# Mutating a nanobody against a Herbaspirillum phosphopantetheine-binding protein

The starting design is a 114-residue nanobody that sits against a largely helical surface of its target, a phosphopantetheine-binding protein from Herbaspirillum. All structures and binding effects described here are computed, and experiments would be needed to confirm them.

Target sequence: MEWINIINEVVPYTMGGARNGVKLTGEEESFYDVGLDSLDVAALSVYLCEVLAVPPSVERNGDLGNIADMIAFLDQHAVRRNLTVPQIRALLD

Starting nanobody: QVQLVETGGGLVQPGGSLRLSCTASGFTFSDRYTTWYRQAPGKQRELVAVIWRVSGITNYTDSVRGRFTISRDNTKNMVYLQMNSLKPEDTAVYYCNVVLNKSWGQGTQVTVSS

The predicted pose of the binder on its target:
């Protein structure tokens, strides 16, 4: 599940440190069911857009309610693709 | 080289207001996701607010929603945090940043004390 793994790598870097230990396991989970609040989801979205170079023209303004919606958005719009875990960490660290 | 400077902090009584300012060298805020964080003594830095790079939509942590407003002035290349109805639990050093920028400014101290 490549997108899930990418999302999980980004979660700790959103500076939601109180969310330490949050790990997404499936596409049908709600972000809120795993303990993320609306700011956490917004921060995750903006970090992923920067990491994956999502074009500004397709920026989602609304809440991406579940993981499947976020994955579909990234799968459609991400420009910087096929990143390895070390490459993602280099952008975040 | 990116540098961020936070100003506008100070000592204020509960119920008071402060406006924090953030200036930058080495980039512009107009195309960046911009954030405010705060860090109280002995605690981890926490995200307080974000403003989106193009839409300008804003998001806030629950404890400040309705009281704090993040905004951006692209003509001055500045970002602000207007803080109203301040409470003692808002006492912290406040930092601005942009997403993926690894360098932090010195921050500005906000102290809310009766």
């Amino acid at each position: 599940m490549e997108w899930i793994n990418i999302i999980n790598e980004v979660v700790p870097y959103t500076m939601g440190g109180a969310r330490n230990g949050v790990k997404l396991t499936g596409e049908e989970e709600s972000f809120y069911d795993v303990g993320l609040d609306s700011l956490d989801v917004a921060a995750l979205s903006v970090y992923l857009c920067e990491v994956l170079a999502v074009p500004p023209s397709v920026e989602r303004n609304g809440d991406l309610g579940n993981i499947a919606d976020m994955i579909a958005f990234l799968d459609q719009h991400a420009v910087r693709r096929n990143l390895t875990v070390p490459q993602i960490r280099a952008l975040l660290d | 080289q990116v540098q961020l400077v936070e100003t506008g902090g100070g000592l204020v009584q509960p119920g008071g207001s402060l406006r924090l300012s953030c200036t930058a060298s080495g980039f512009t805020f107009s195309d960046r996701y911009t954030t405010w964080y705060r860090q109280a003594p002995g605690k981890q830095r926490e995200l307080v607010a974000v403003i989106w790079r193009v839409s300008g939509i804003t998001n806030y942590t629950d404890s400040v929603r309705g009281r704090f407003t993040i905004s951006r002035d692209n003509t001055k290349n500045m970002v602000y945090l207007q803080m109203n109805s301040l409470k003692p639990e808002d006492t912290a050093v406040y930092y601005c940043n942009v997403v993926l920028n690894k360098s932090w400014g010195q921050g500005t101290q906000v102290t809310v004390s009766s």

Residues are numbered sequentially along each chain, not by an antibody scheme. The nanobody's Y33 (CDR1), V99 and L100 (CDR3) lie against the target helix carrying V46, Y47 and E50. In CDR2, W52 meets target V46, E59 and R60, while R53 forms salt bridges with target E50 and E59. Framework L47 rests on target L39, and K102 of CDR3 reaches the target's C-terminus.

Mutations always refer to the nanobody. Each variant is made from, and compared with, the current lead, initially the starting design.

## D31T, W52Y and V54S

Predicted binding is about the same with D31T, W52Y and V54S. Position 31 makes no lasting contact either way. Y52 keeps tryptophan's contacts with target V46 and E59 but loses R60, while S54 trades contact with target P56 for a backbone hydrogen bond to E59. Gains and losses may cancel, and the starting design remains the lead.

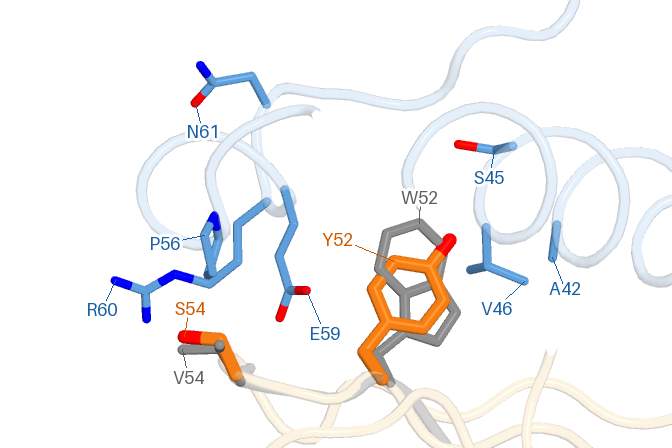
W52Y and V54S near target V46, P56, E59 and R60, with old side chains in gray, new ones in orange and target residues in blue. Dashes in these pictures mark polar contacts in a single prediction; the discussion ignores those that don't recur across predictions.

## W52L and V54H

Together, W52L and V54H are predicted to strengthen binding. The smaller L52 gives up target V46 but still lies against E59 and R60, and H54 bonds through its backbone to E59. The nanobody's R32 replaces R53 as the partner of target E50, and Y33 loses its hold on E59. A less bulky residue at 52 may let CDR2 settle more closely, although neither mutation is tested alone. This variant becomes the current lead.

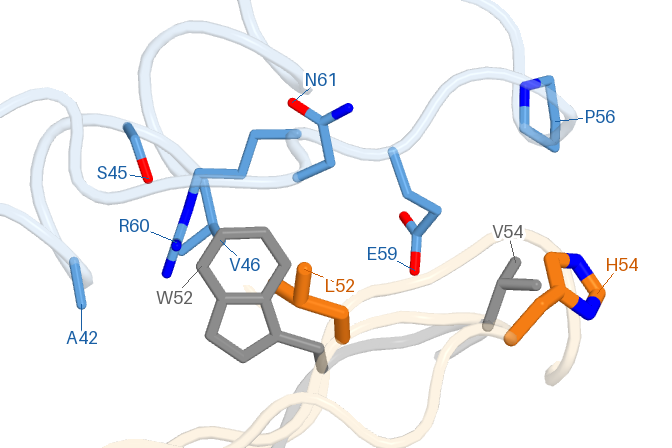
W52L and V54H beside target V46, P56, E59 and R60.

## R32E, Y33I and S55Y

Predicted affinity falls sharply with R32E, Y33I and S55Y, and no reliable complex is modelled. In the lead, R32 pairs with target E50, Y33 covers V46, C49 and E50, and S55 in CDR2 hydrogen-bonds to E59. Reversing a charge, removing a ring and enlarging a small polar residue could each contribute. The lead is kept.

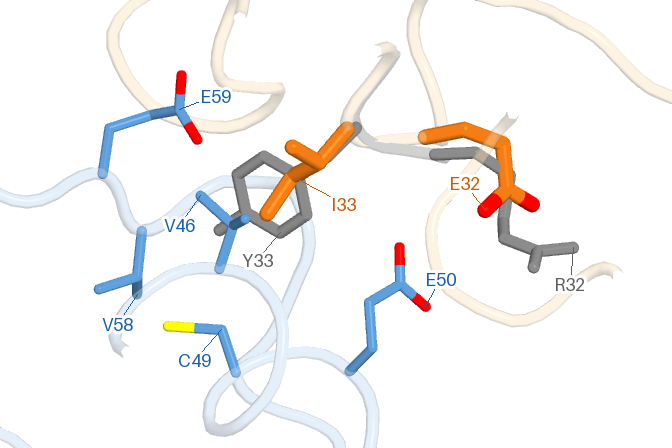
Y33I and R32E, overlaid on the lead's pose, near target V46, C49 and E50.

## S55T and T58Q

The pair S55T and T58Q is predicted to be harmless, though no help. Threonine retains serine's hydroxyl and its hydrogen bonding to target E59, and adds nonpolar contact there. Position 58, previously free, gains a backbone hydrogen bond to target N61. The loss of the salt bridge from R32 to target E50 may offset these gains, and neither mutation is adopted here.

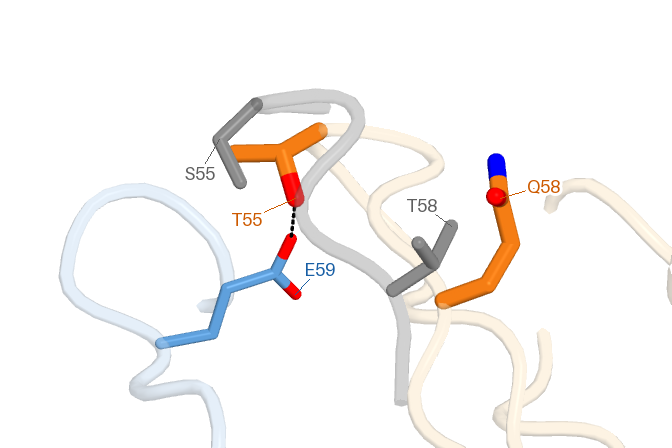
S55T and T58Q, shown with target E59.

## L52Q and H54Y

With L52Q and H54Y, predicted binding is weaker. Leucine lay against target E59 and R60, whereas the polar glutamine only grazes V46 and E59. Y54 keeps the backbone bond to E59 and adds contact with P56, but R53 loses its salt bridge to E59. Poorer packing at 52 is a plausible cause, and the lead stands.

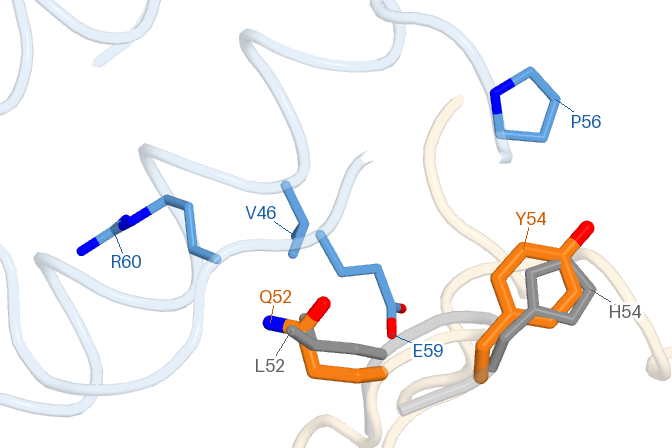
H54Y and L52Q near target V46, P56, E59 and R60.

## Y33T, I57R and L100W

Combining Y33T, I57R and L100W is expected to reduce affinity greatly, and yields no dependable pose. Threonine probably cannot span the surface that Y33 covered, and tryptophan may be too large for the space L100 fills against target Y47, E50 and V51. Position 57, which only brushed target R60, now brings a like charge. The variant is discarded.

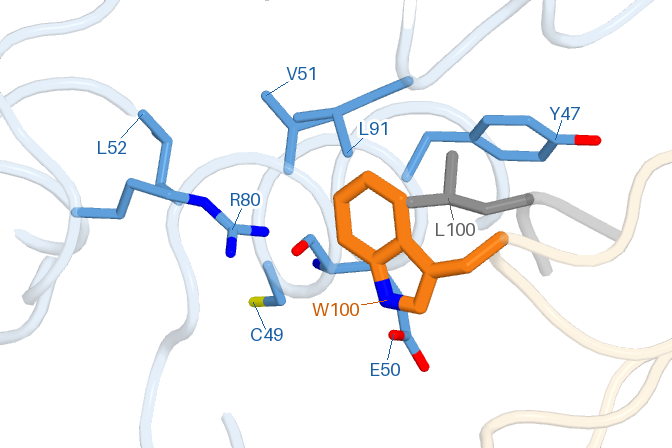
L100W, overlaid on the lead's pose, beside target Y47, E50 and V51.

## R32W, Y33F and R53N

Predicted binding is far weaker after R32W, Y33F and R53N, with the nanobody's placement uncertain. Both arginines facing the acidic target residues E50 and E59 disappear, and asparagine is probably too short to repeat R53's hydrogen bonds to the backbone of target V54, P55 and V58. F33 keeps the ring but lacks the hydroxyl. The lead is unchanged.

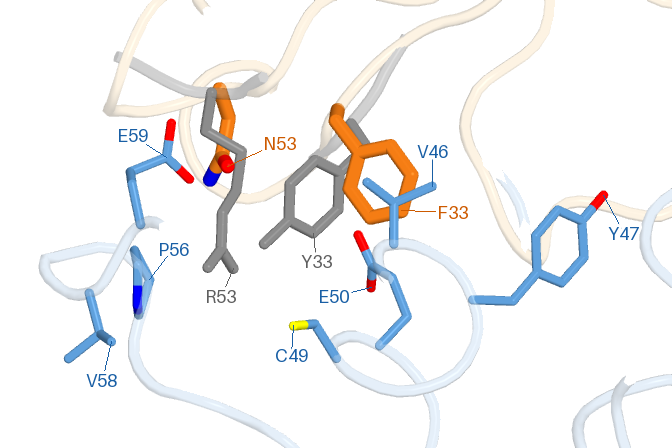
Y33F and R53N, overlaid on the lead's pose, near target V46, E50, P56 and E59.

## R32L, R53Q and V99L

The mutations R32L, R53Q and V99L are predicted to be very harmful, and no convincing pose emerges. Y33 is intact this time, but the charges that paired with target E50 and E59 are again removed. Leucine at 99 may also crowd the spot where valine met target V46, Y47 and E50. None is retained.

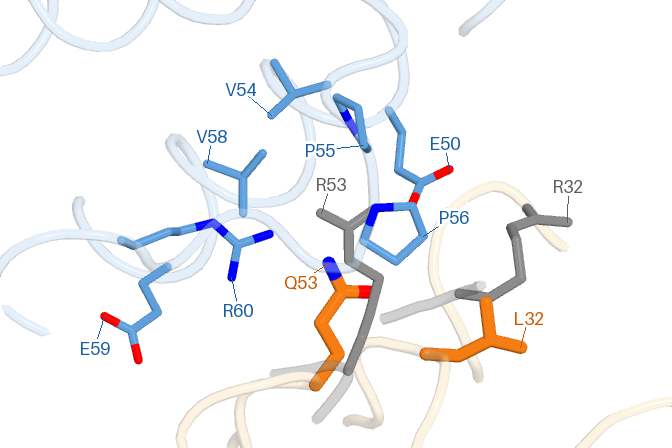
R53Q and R32L near target E50, P56 and E59.

## Y33F, R53K and S55V

Y33F, R53K and S55V are predicted to weaken binding severely, leaving the complex poorly defined. Lysine preserves the charge at 53, though it offers fewer hydrogen-bond donors than arginine. The other mutations each remove a hydroxyl: S55's bonds to target E59 in the lead, and Y33 bonded to the same residue in the starting design. These chemically modest changes may therefore leave E59 short of partners, and they are dropped.

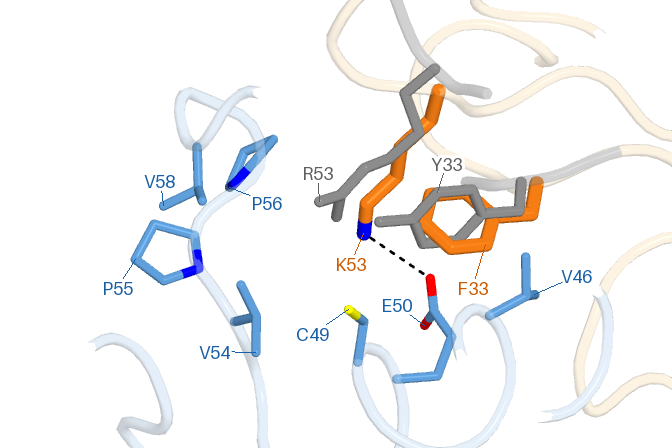
R53K and Y33F beside target V46, C49, E50 and P56.

## R32Q and Y33L

Predicted affinity drops steeply with R32Q and Y33L, and the model finds no trustworthy arrangement. Glutamine cannot form R32's salt bridge to target E50, but that bridge also vanished in the S55T and T58Q variant at no net predicted cost. Suspicion thus falls more on replacing the flat ring against target V46, C49 and E50 with leucine. The lead stays.

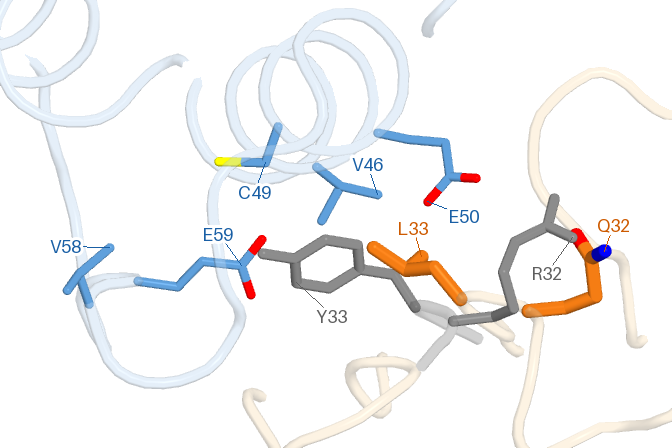
Y33L and R32Q near target V46, C49 and E50.

## H54G, I57G and T58Q

Predicted affinity rises with H54G, I57G and T58Q. G54 keeps the backbone bond to target E59, which needs no side chain, and G57, like isoleucine before it, makes only glancing contact. Q58 again bonds through its backbone to target N61. Elsewhere, Y33 regains its hydrogen bond to E59, framework Y37 reaches target T14 and G16, and R32 releases E50.

Because T58Q brought no predicted gain alongside S55T, the glycines may matter, perhaps by letting CDR2 bend to fit. This variant becomes the current lead.

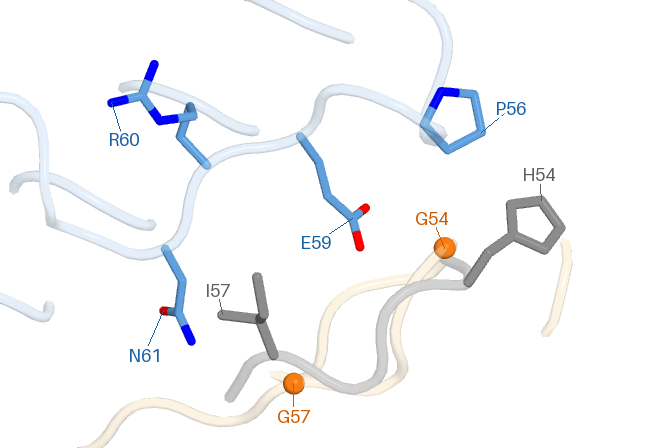
H54G and I57G beside target P56, E59, R60 and N61.

## R53D, G54E and L100W

The set R53D, G54E and L100W is expected to reduce affinity drastically, and gives no credible pose. In the current lead, R53 pairs with target E50 and G54 bonds to E59, so the new carboxylates would probably be repelled by both. Tryptophan may again overfill the L100 site. The lead is retained.

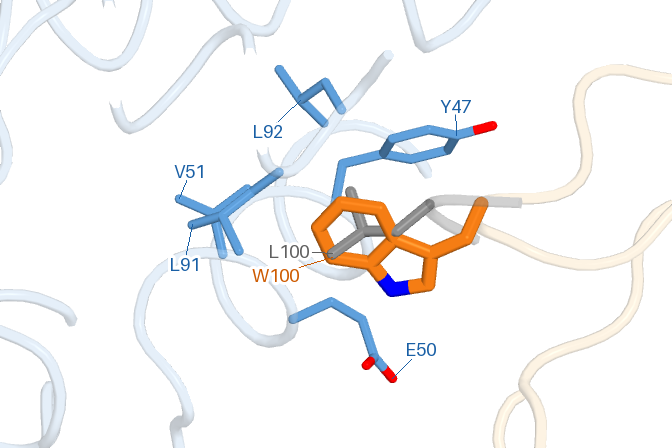
L100W beside target Y47, E50, V51 and L92.

## V50A, N59D and L100S

With V50A, N59D and L100S, predicted binding is much weaker and the binding mode unresolved. Alanine shortens a CDR2 side chain that rested on target L39, and serine removes L100's hydrophobic cover of Y47 and V51. N59 hydrogen-bonded to target S38 and N61, and aspartate lacks its amide donor. Several contacts are probably undermined at once, and the variant is set aside.

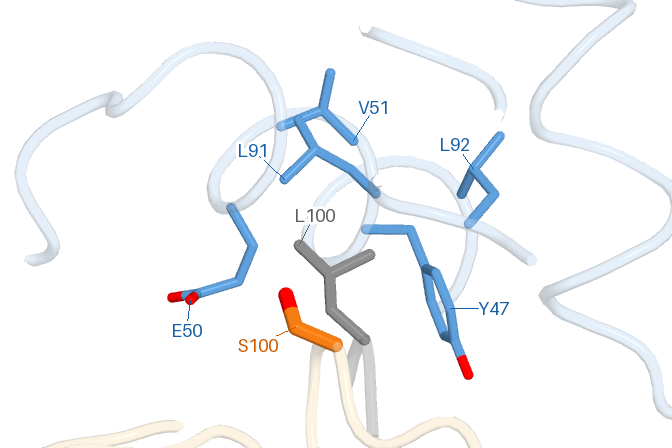
L100S, overlaid on the lead's pose, near target Y47, E50 and V51.

## Y33S, R53K and G57T

Y33S, R53K and G57T are predicted to weaken binding greatly. S33 only skims target V46, losing tyrosine's contact with E50 and hydrogen bond to E59. K53 reproduces arginine's salt bridge to E50 and contact with P56. T57 makes no lasting contact, and G54 loses its bond to E59. The missing tyrosine seems the likeliest cause, though T57 could also restrict the loop. The lead does not change.

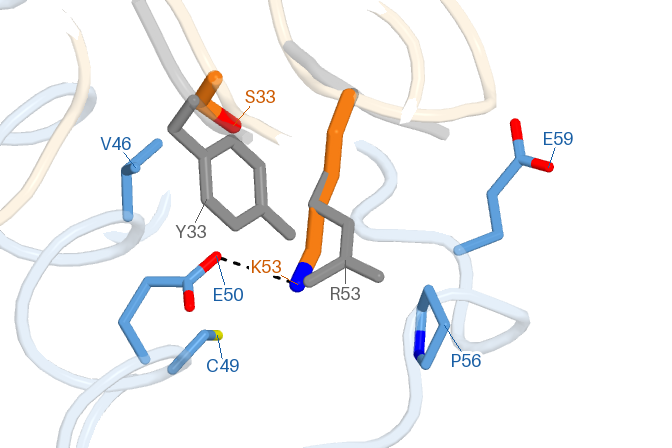
Y33S and R53K near target V46, E50, P56 and E59.

## G54D and L100A

Predicted affinity falls a long way with G54D and L100A. D54 loses the backbone bond to target E59, and neighbouring S55 lets go of E59 too, consistent with charge repulsion. A100 touches target L92 but no longer reaches Y47, E50 or V51. Either loss could be responsible, and neither mutation is kept.

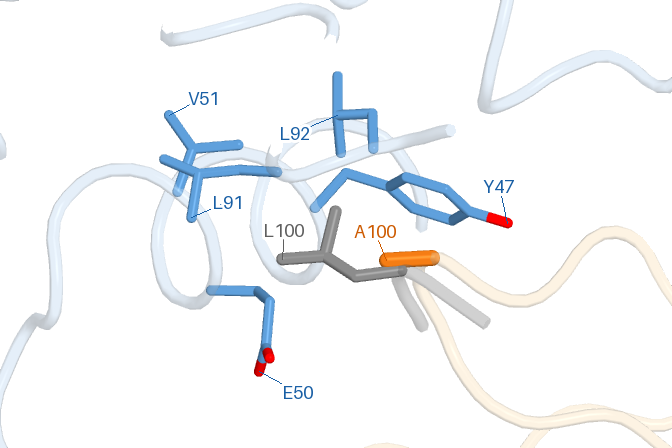
L100A near target Y47, E50, V51 and L92.

## Y33V and V99L

The pair Y33V and V99L is predicted to be highly harmful, with no well-defined complex. Both positions contact target V46 and E50 in the lead. Valine at 33 cannot supply the hydroxyl that bonds to target E59, and the extra bulk at 99 evidently does not compensate for the lost ring. The lead is kept.

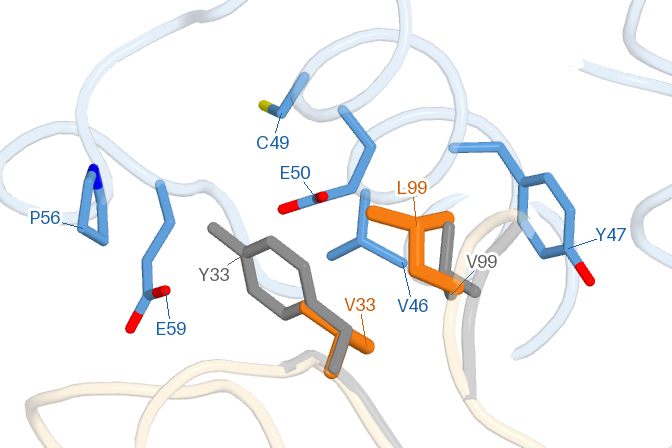
V99L and Y33V, overlaid on the lead's pose, beside target V46, Y47, E50 and E59.

## R32E, R53K and S55T

Predicted binding is stronger with R32E, R53K and S55T. K53 preserves the salt bridge to target E50 and contact with P56, while T55 keeps serine's hydrogen bonds to E59 and adds packing against it. E32 replaces an arginine that had no lasting contact and sits near the like-charged E50, so its contacts do not explain the gain.

R32E and R53K previously appeared only alongside Y33 substitutions, which suggests that they were not the main problem in those variants. All three mutations are carried forward.

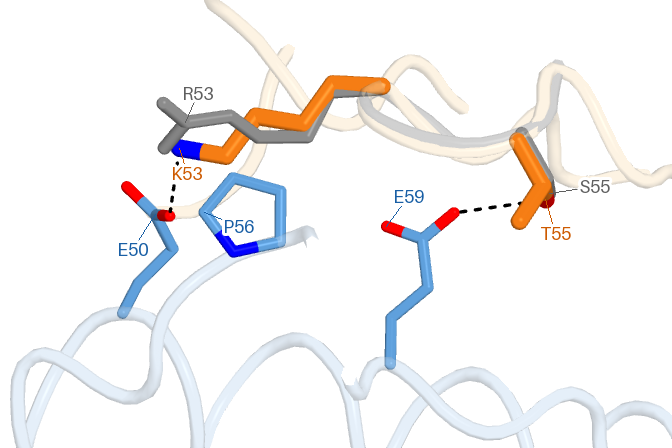
R53K and S55T beside target E50, P56 and E59.

## The final design

This last variant is the best overall, with a confidently modelled interface and far stronger predicted binding than the start. It carries R32E, W52L, R53K, V54G, S55T, I57G and T58Q.

Final nanobody: QVQLVETGGGLVQPGGSLRLSCTASGFTFSDEYTTWYRQAPGKQRELVAVILKGTGGQNYTDSVRGRFTISRDNTKNMVYLQMNSLKPEDTAVYYCNVVLNKSWGQGTQVTVSS

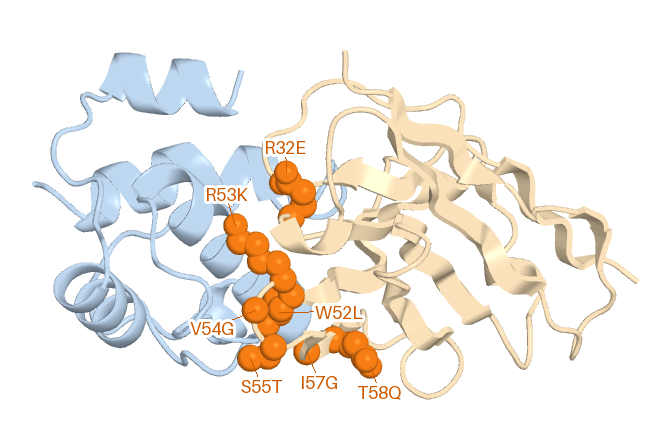
The final complex, with the target in pale blue, the nanobody in pale orange and side chains that differ from the start as orange spheres.

## What the target wants from a binder

Against the target helix bearing V46, Y47 and E50, the predictions favor tyrosine at nanobody position 33, valine at 99 and leucine at 100. Tyrosine combines a ring for packing with a hydroxyl for target E59. Every variant replacing any of these three has far weaker predicted binding, although each also carries other mutations.

Around target E50 and E59, the predictions favor a positive side chain at 53, with lysine or arginine able to form the salt bridge, and a small hydroxyl-bearing residue at 55. Leucine at 52, glycines at 54 and 57, and glutamine at 58 accompany predicted gains, with 54 and 58 bonding through their backbones. V50 and N59 are best retained for their contacts around target S38 and L39.

The changes to avoid, on these predictions, are loss of the tyrosine, resizing at 99 or 100, loss of the hydroxyl at 55, and acidic residues at 53, 54 or 59. Position 32, by contrast, can accommodate a negative charge.